Side-chain swaps in a nanobody against a HipA domain protein

The target is a bacterial HipA N-terminal subdomain 1 domain-containing protein.

Target sequence: MGRIANVYYQGRLAGELEEVSNVEYTFAYSESYLIDGVPISFLLPLRQEPYTSEELLPFFDNLVSEGWLQKMQSQYQNIDEHDRFGLLVSNGKDLVGAVTVEPREAEDGTEE

Starting nanobody, numbered sequentially like the target: QVQLVETGGGLVQAGGSLRLSCAASGNISSIYEFGWFRQAPGKQRELVAAILTNGSAAYADSVKGRFTISRDNTKGSVYLQMNSLKPEDTAVYYCAAKVLEGRSVITDYWGRGTQVTVSS

Predicted structure:
Amino acid sequence: MGRIANVYYQGRLAGELEEVSNVEYTFAYSESYLIDGVPISFLLPLRQEPYTSEELLPFFDNLVSEGWLQKMQSQYQNIDEHDRFGLLVSNGKDLVGAVTVEPREAEDGTEE
Amino acid sequence: QVQLVETGGGLVQAGGSLRLSCAASGNISSIYEFGWFRQAPGKQRELVAAILTNGSAAYADSVKGRFTISRDNTKGSVYLQMNSLKPEDTAVYYCAAKVLEGRSVITDYWGRGTQVTVSS
Repeated sequence: MGRIANVYYQGRLAGELEEVSNVEYTFAYSESYLIDGVPISFLLPLRQEPYTSEELLPFFDNLVSEGWLQKMQSQYQNIDEHDRFGLLVSNGKDLVGAVTVEPREAEDGTEE
Repeated sequence: QVQLVETGGGLVQAGGSLRLSCAASGNISSIYEFGWFRQAPGKQRELVAAILTNGSAAYADSVKGRFTISRDNTKGSVYLQMNSLKPEDTAVYYCAAKVLEGRSVITDYWGRGTQVTVSS
């Protein structure tokens, strides 16, 4: 049921974003990133515990709100505009800023 | 390059209010996040509030409901309205910005800080 994506910051794996359910989303920094990484956002200070939210976390939702993703949804991917997680991961290499997002469940469901 | 200058700190009685301002100068159109952090003596610097370009904000649990962050993207300014102040809010408050300085380069900038002291 749940969808998982890897989150990269400036080309480095920073953490994991998960849609646990349609009312539970989490982001957790990877252990290696916590050693010497820079927080991907001021809203997400470095910490070991996951961040949780009933909707897509605000930082990631703001990346979806950068105009072009909503336009591409109707033309390309047939994704409901309310499916913010789906919009994010389907366009994860074209996000504004230093962040990219890649789905993790390609073949065996682990990183490539 | 960006410079950040905080104003509005000072001494206030518990239960009182203060409004901090942070003025950015330089390449302000490239600022995509502002944050307010604070550091009390002997403690690590902690997030107080942050705000994104679309106005979405997040707050530390200890200040939620009492503090409000806002920004003026045209002026390159960010504000922190602090109500119902407690002695535990005493700290140096720092303005911070994440600035997009290339297609994939984000640089963090920090102000020098302003002292807030809440007396009981």

All structures and binding changes here are computed predictions, not laboratory observations.

Trial 1. The parent sequence, meaning the best nanobody so far, is initially the starting one. Its E33, in CDR1, hydrogen-bonds to target S41 and the F42 backbone, while A96, in CDR3, rests against target F42. What does E33K+A96L do?

Prediction: Computed binding goes down sharply, and the model cannot place the binder reliably. Charge reversal or crowding near target F42 could be responsible. The parent sequence stays.

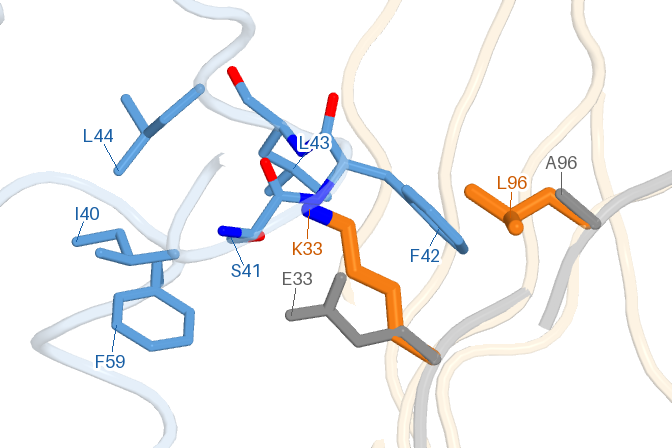
E33K+A96L overlaid on the parent's pose near target S41 and F42, with old side chains gray, new ones orange and target residues blue. Each close-up shows one of several predicted models, with close polar atoms joined by dashes; the discussion ignores those that don't recur across predictions.

Trial 2. What about E33M alone, at the same contact with target S41 and F42?

Prediction: The swap is very harmful and leaves no dependable pose. Methionine has similar reach but no carboxylate, suggesting that glutamate's hydrogen bonds are what matter.

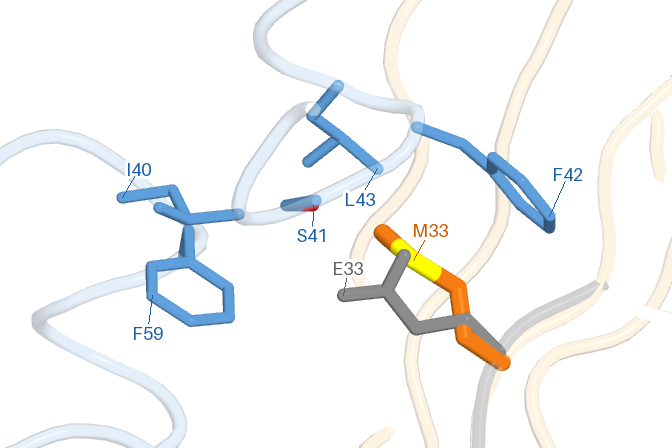
E33M overlaid on the parent's pose near target S41 and F42.

Trial 3. Binder S56, in CDR2, only grazes target P58. How does E33P+S56G fare?

Prediction: It ranks far lower, with an uncertain pose. Proline cannot supply glutamate's hydrogen bonds, which may be explanation enough; the share of S56G is unknown.

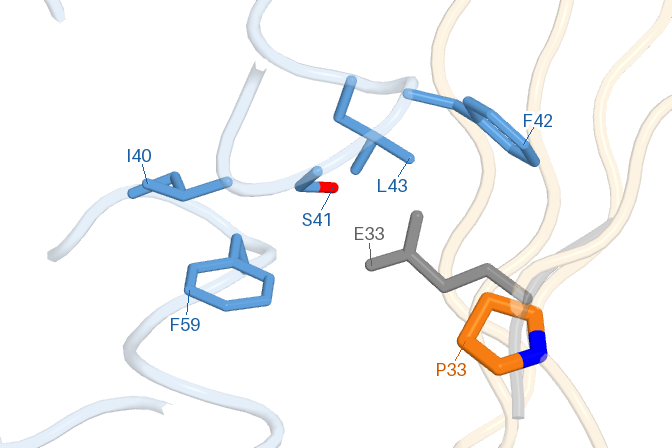
E33P overlaid on the parent's pose near target S41 and F42.

Trial 4. At the same two positions, what follows from E33S+S56F?

Prediction: This variant is much less likely to bind, by the model, which finds no convincing placement. Serine is polar but probably too short to stand in for glutamate. S56F cannot be judged separately.

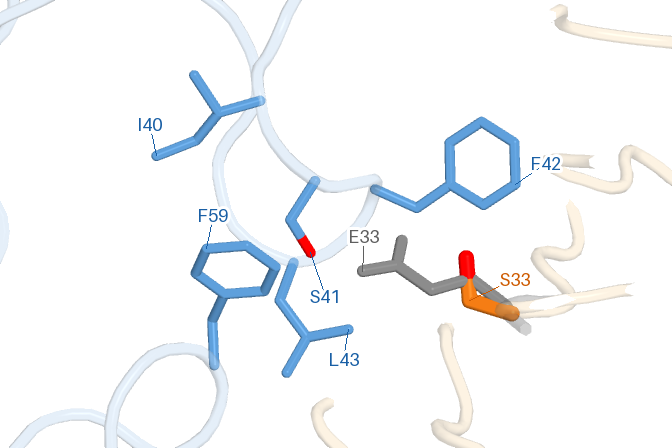
E33S overlaid on the parent's pose near target S41 and F42.

Trial 5. Binder L52, in CDR2, lies against target L43, P58 and N62. What is the effect of L52N?

Prediction: It is expected to reduce affinity, and the pose becomes unreliable. An amide probably suits this largely nonpolar patch less well than leucine. The starting design remains the parent sequence.

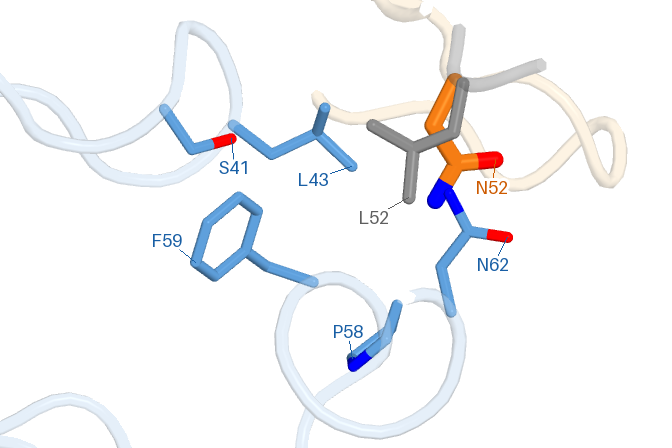
L52N near target L43, P58, F59 and N62.

Trial 6. In CDR3, K98 hydrogen-bonds to the target P39 backbone and touches S41 and F42. Binder I106 contacts target Y9 and A98, and its backbone bonds to Q10. What happens with K98R+I106D?

Prediction: Computed binding goes up, and this becomes the parent sequence. R98 bonds to the backbones of both target P39 and I40. D106 keeps the Q10 bond and adds bonds to target Y9 and the A98 backbone, while binder Y32 gains contact with target G97. The richer polar network probably helps, though neither swap can claim sole credit.

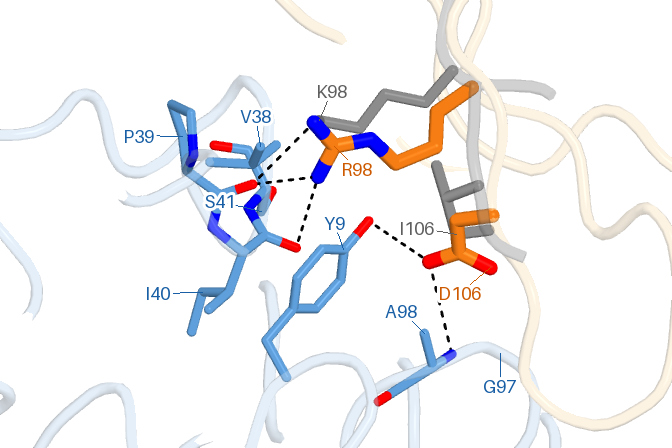
K98R+I106D near target Y9, P39, I40 and A98.

Trial 7. Binder Y32, in CDR1, now leans on target G97. How does Y32L compare?

Prediction: The variant ranks higher and is carried forward. L32 only brushes target V96 and G97, but binder R98 gains a hydrogen bond to target Y9. The smaller side chain may let neighboring loops settle, an indirect benefit.

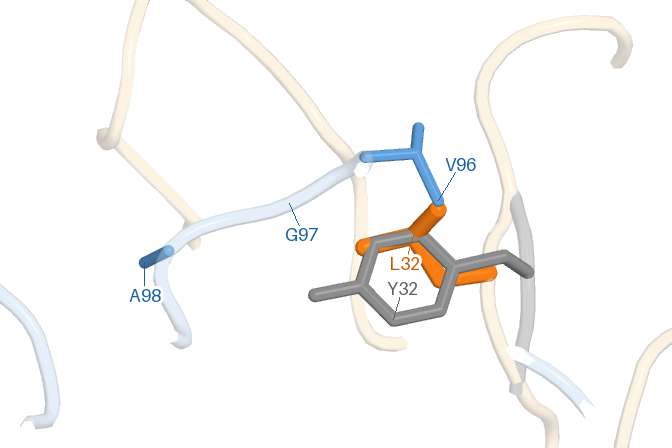
Y32L near target V96, G97 and A98.

Trial 8. Binder R98 bonds to target Y9, P39 and I40, and binder D106 to target Y9, Q10 and A98. What does R98K+D106T do?

Prediction: The pair is harmful and is dropped. K98 keeps only the P39 bond. T106 still bonds to target Y9 and Q10 but loses the A98 bond and G97 contact. The thinner network probably accounts for the decline.

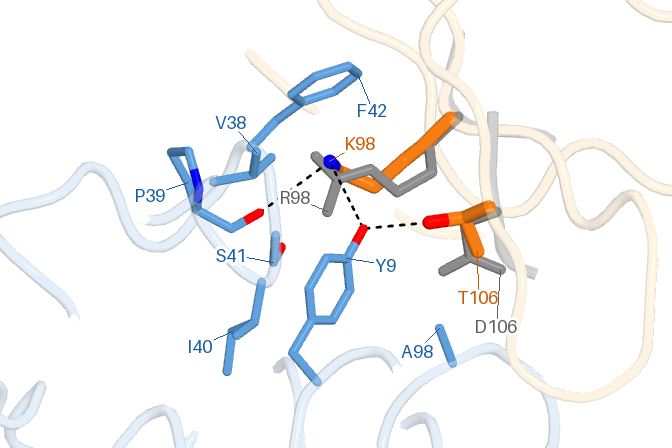
R98K+D106T near target Y9, P39, I40 and A98.

Trial 9. Besides making those bonds, binder R98 lies against target F42. What about R98W?

Prediction: Computed binding falls steeply. W98 touches target Y9, I40, S41 and F42 but hydrogen-bonds to none. Binder D106 also loses its bond to target Y9, and binder L47 and L52 lose contact with target P45 and F59, respectively. Aromatic bulk apparently cannot replace arginine's hydrogen-bond donors.

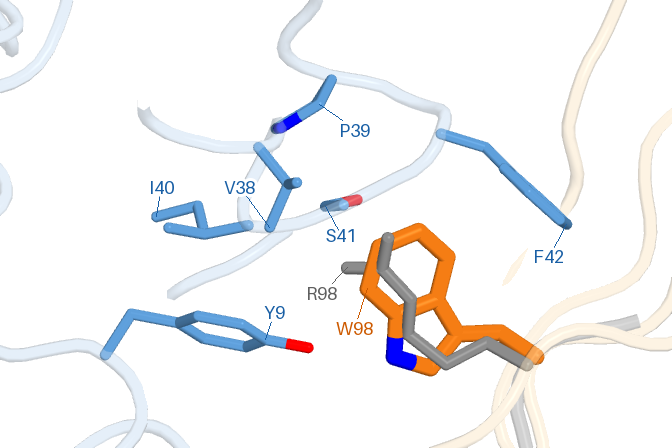
R98W near target Y9, P39, I40 and F42.

Trial 10. Binder F34, in CDR1, skims target F42, while N54, in CDR2, hydrogen-bonds to target N62. How does F34H+N54G fare?

Prediction: The pair is harmless but no improvement, so the parent sequence stays. H34 still skims target F42, G54 gives up the N62 bond, and binder D106 loses contact with target G97. The N54 bond appears dispensable, at least in this pairing.

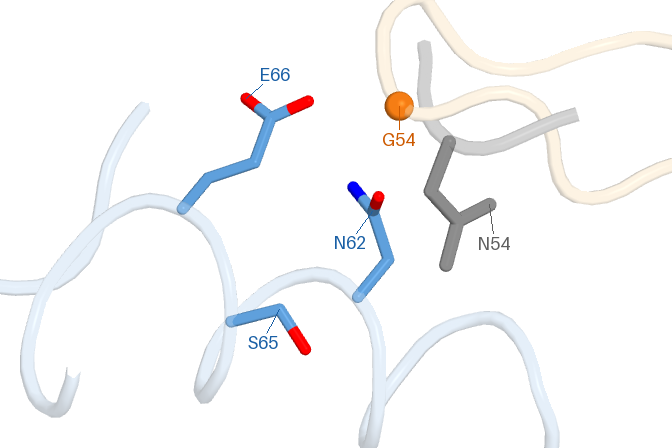
N54G near target N62, S65 and E66.

Trial 11. In CDR3, L100 rests on target G97 and V105 lightly touches target A98. What follows from L100A+V105I?

Prediction: The pair is expected to enhance affinity and joins the parent sequence. A100 only grazes target G97, and I105 brushes Q10 and A98, but binder L32 now sits firmly against target V96 and G97. Trimming position 100 may make room for L32, although the swaps were not tested apart.

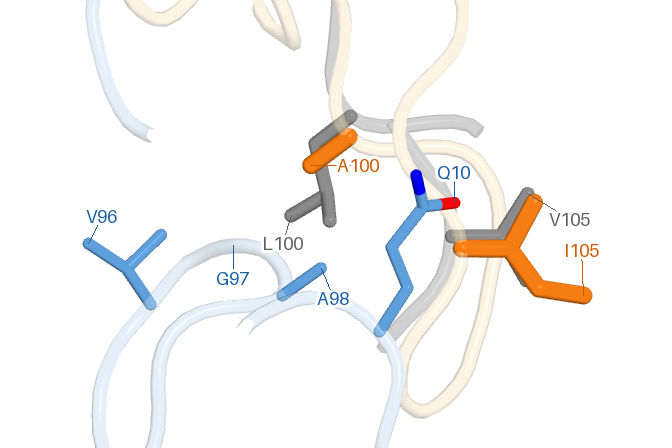
L100A+V105I near target Q10, V96, G97 and A98.

Trial 12. Binder S30, in CDR1, has no lasting contact with the target. What does S30G do?

Prediction: The ranking is about the same, and the swap is not kept. G30 makes no consistent contact either, so there is probably little to gain or lose.

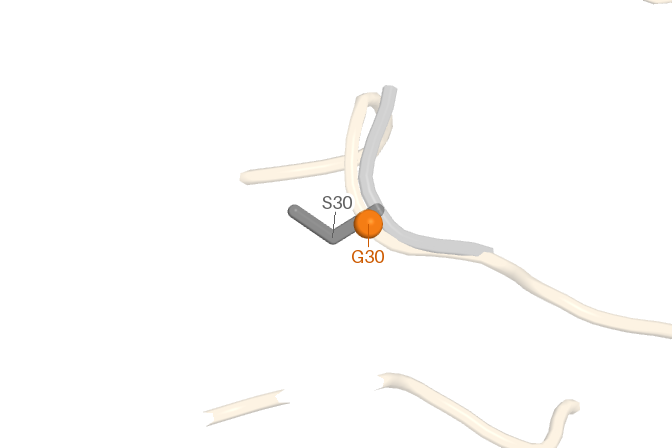
S30G, with no target residue near enough to draw.

Trial 13. Binder F34 skims target F42, and T107, in CDR3, makes no steady contact. What about F34M+T107Q?

Prediction: Computed binding holds level, and the parent sequence stays. Both new residues remain peripheral, which may explain the tolerance, although binder L47 loses contact with target F42.

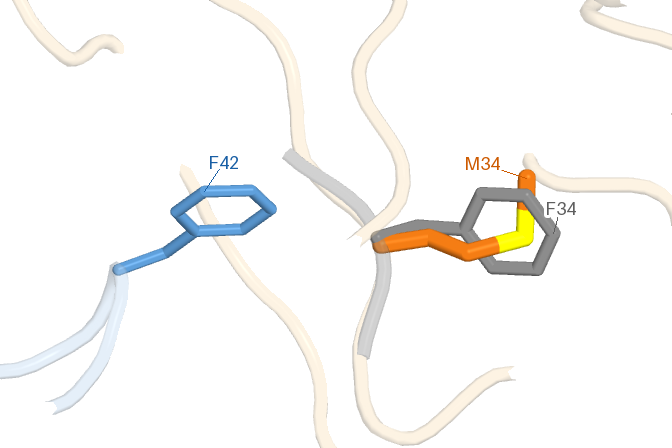
F34M near target F42.

Trial 14. Binder E33 still bonds to target S41 and F42, with F34 at the margin of that contact. What is the effect of E33Y+F34I?

Prediction: The variant ranks far lower and has no trustworthy pose. Since position 34 has tolerated other swaps, replacing the carboxylate with a bulky ring is the likelier cause.

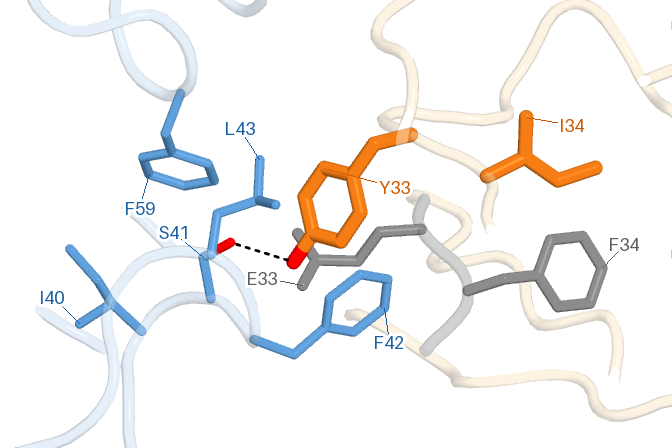
E33Y+F34I near target S41, F42 and L43.

Trial 15. Binder A97, in CDR3, grazes target F42, while D106 bonds to target Y9, Q10 and A98. How does A97Y+D106L compare?

Prediction: It is expected to reduce affinity greatly. Y97 still only grazes target F42, and L106 touches target Y9, G97 and A98 without hydrogen bonds. Binder S104 gains a backbone bond to target Q10, but binder L32, L47 and L52 each lose a contact. Lost polar bonds or the bulk of Y97 could be responsible.

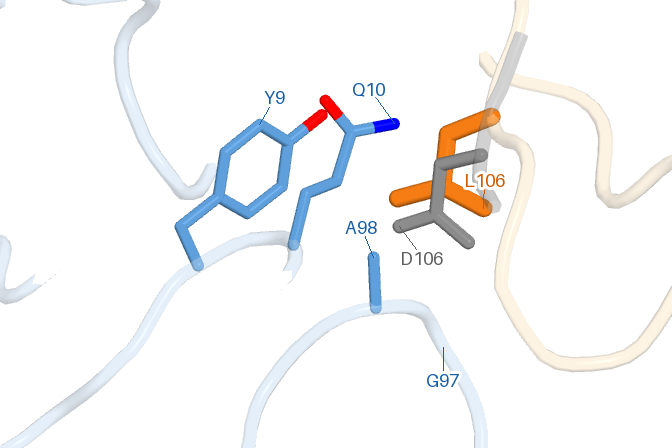
D106L near target Y9, Q10, G97 and A98.

Trial 16. Binder L52 now contacts target L43, F59 and N62, and R98 bonds to target Y9, P39 and I40. What happens with L52Q+R98W?

Prediction: Binding is much less likely, by the model, and the pose is uncertain. R98W was already very harmful alone, so glutamine's share is unclear, though the lost pose echoes L52N.

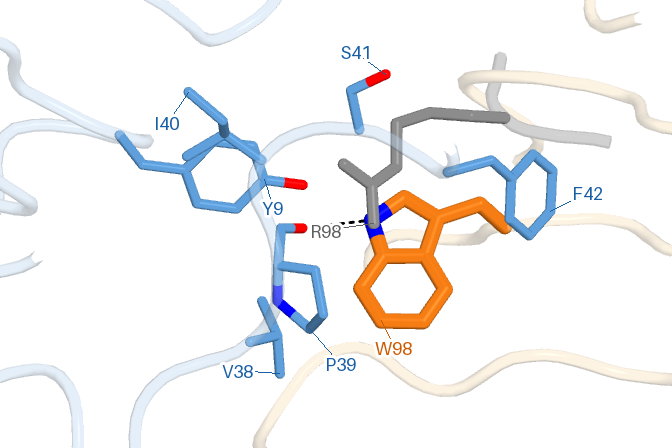
R98W near target Y9, P39, I40 and F42.

Trial 17. Binder D106 lies against target Y9, G97 and A98 and bonds to Y9, Q10 and A98. What does D106Y do?

Prediction: The swap is neutral and is not kept. Y106 contacts target Y9, I40 and A98, bonding through its backbone to Y9 and through its side chain to the I40 backbone. Among other shifts, binder R103 gains a salt bridge to target D94, while binder L32 loses target V96 and G97 and binder L52 loses target F59. Gains and losses seem to cancel.

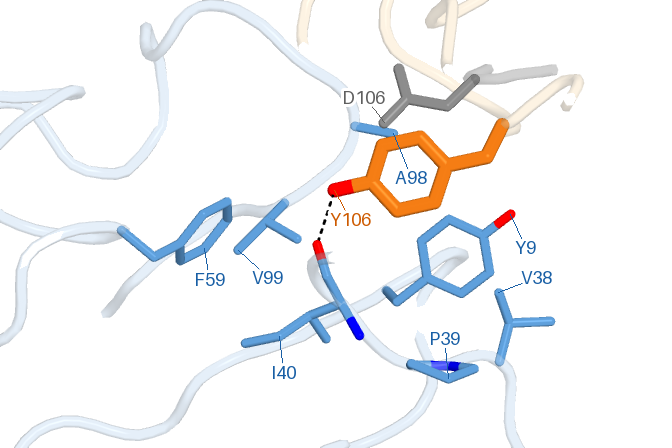
D106Y near target Y9, I40 and A98.

The best design comes from trial 11 and carries Y32L+K98R+L100A+V105I+I106D. It ranks far higher than the start in predicted binding, with a confidently modelled interface.

Final nanobody: QVQLVETGGGLVQAGGSLRLSCAASGNISSILEFGWFRQAPGKQRELVAAILTNGSAAYADSVKGRFTISRDNTKGSVYLQMNSLKPEDTAVYYCAARVAEGRSIDTDYWGRGTQVTVSS

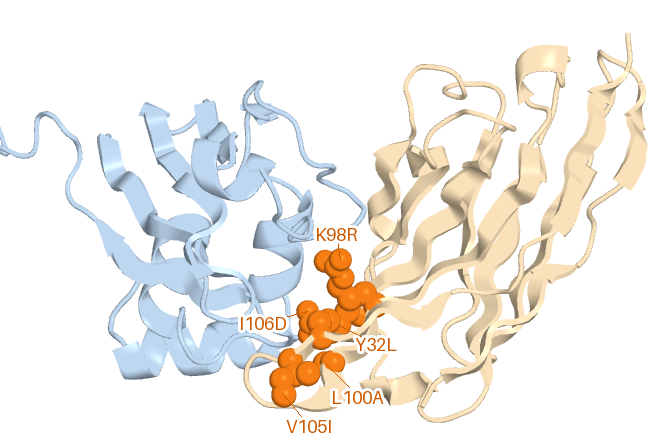
The final complex, with the target pale blue, the binder pale orange and side chains that differ from the start as orange spheres.

The predictions favor a binder that surrounds target F42 and hydrogen-bonds to its loop. Glutamate at binder position 33 bonds to target S41 and F42, and every variant lacking it lost its pose. Nonpolar binder F37, L47, A50 and A96 flank target F42, while binder A50, L52 and A58 cover target L43.

In CDR3, the predictions favor arginine at 98, bonding to target Y9 and the P39 and I40 backbones, with a side chain at 106 that can hydrogen-bond: aspartate, or tyrosine about equally. Near target V96 and G97, they prefer binder L32 to tyrosine, and A100 paired with I105. Binder positions 30, 34, 54 and 107 tolerated the swaps in the neutral trials without benefit. The changes to avoid, by the model, are replacing E33, putting an amide at 52 or tryptophan at 98, and combining A97Y with D106L.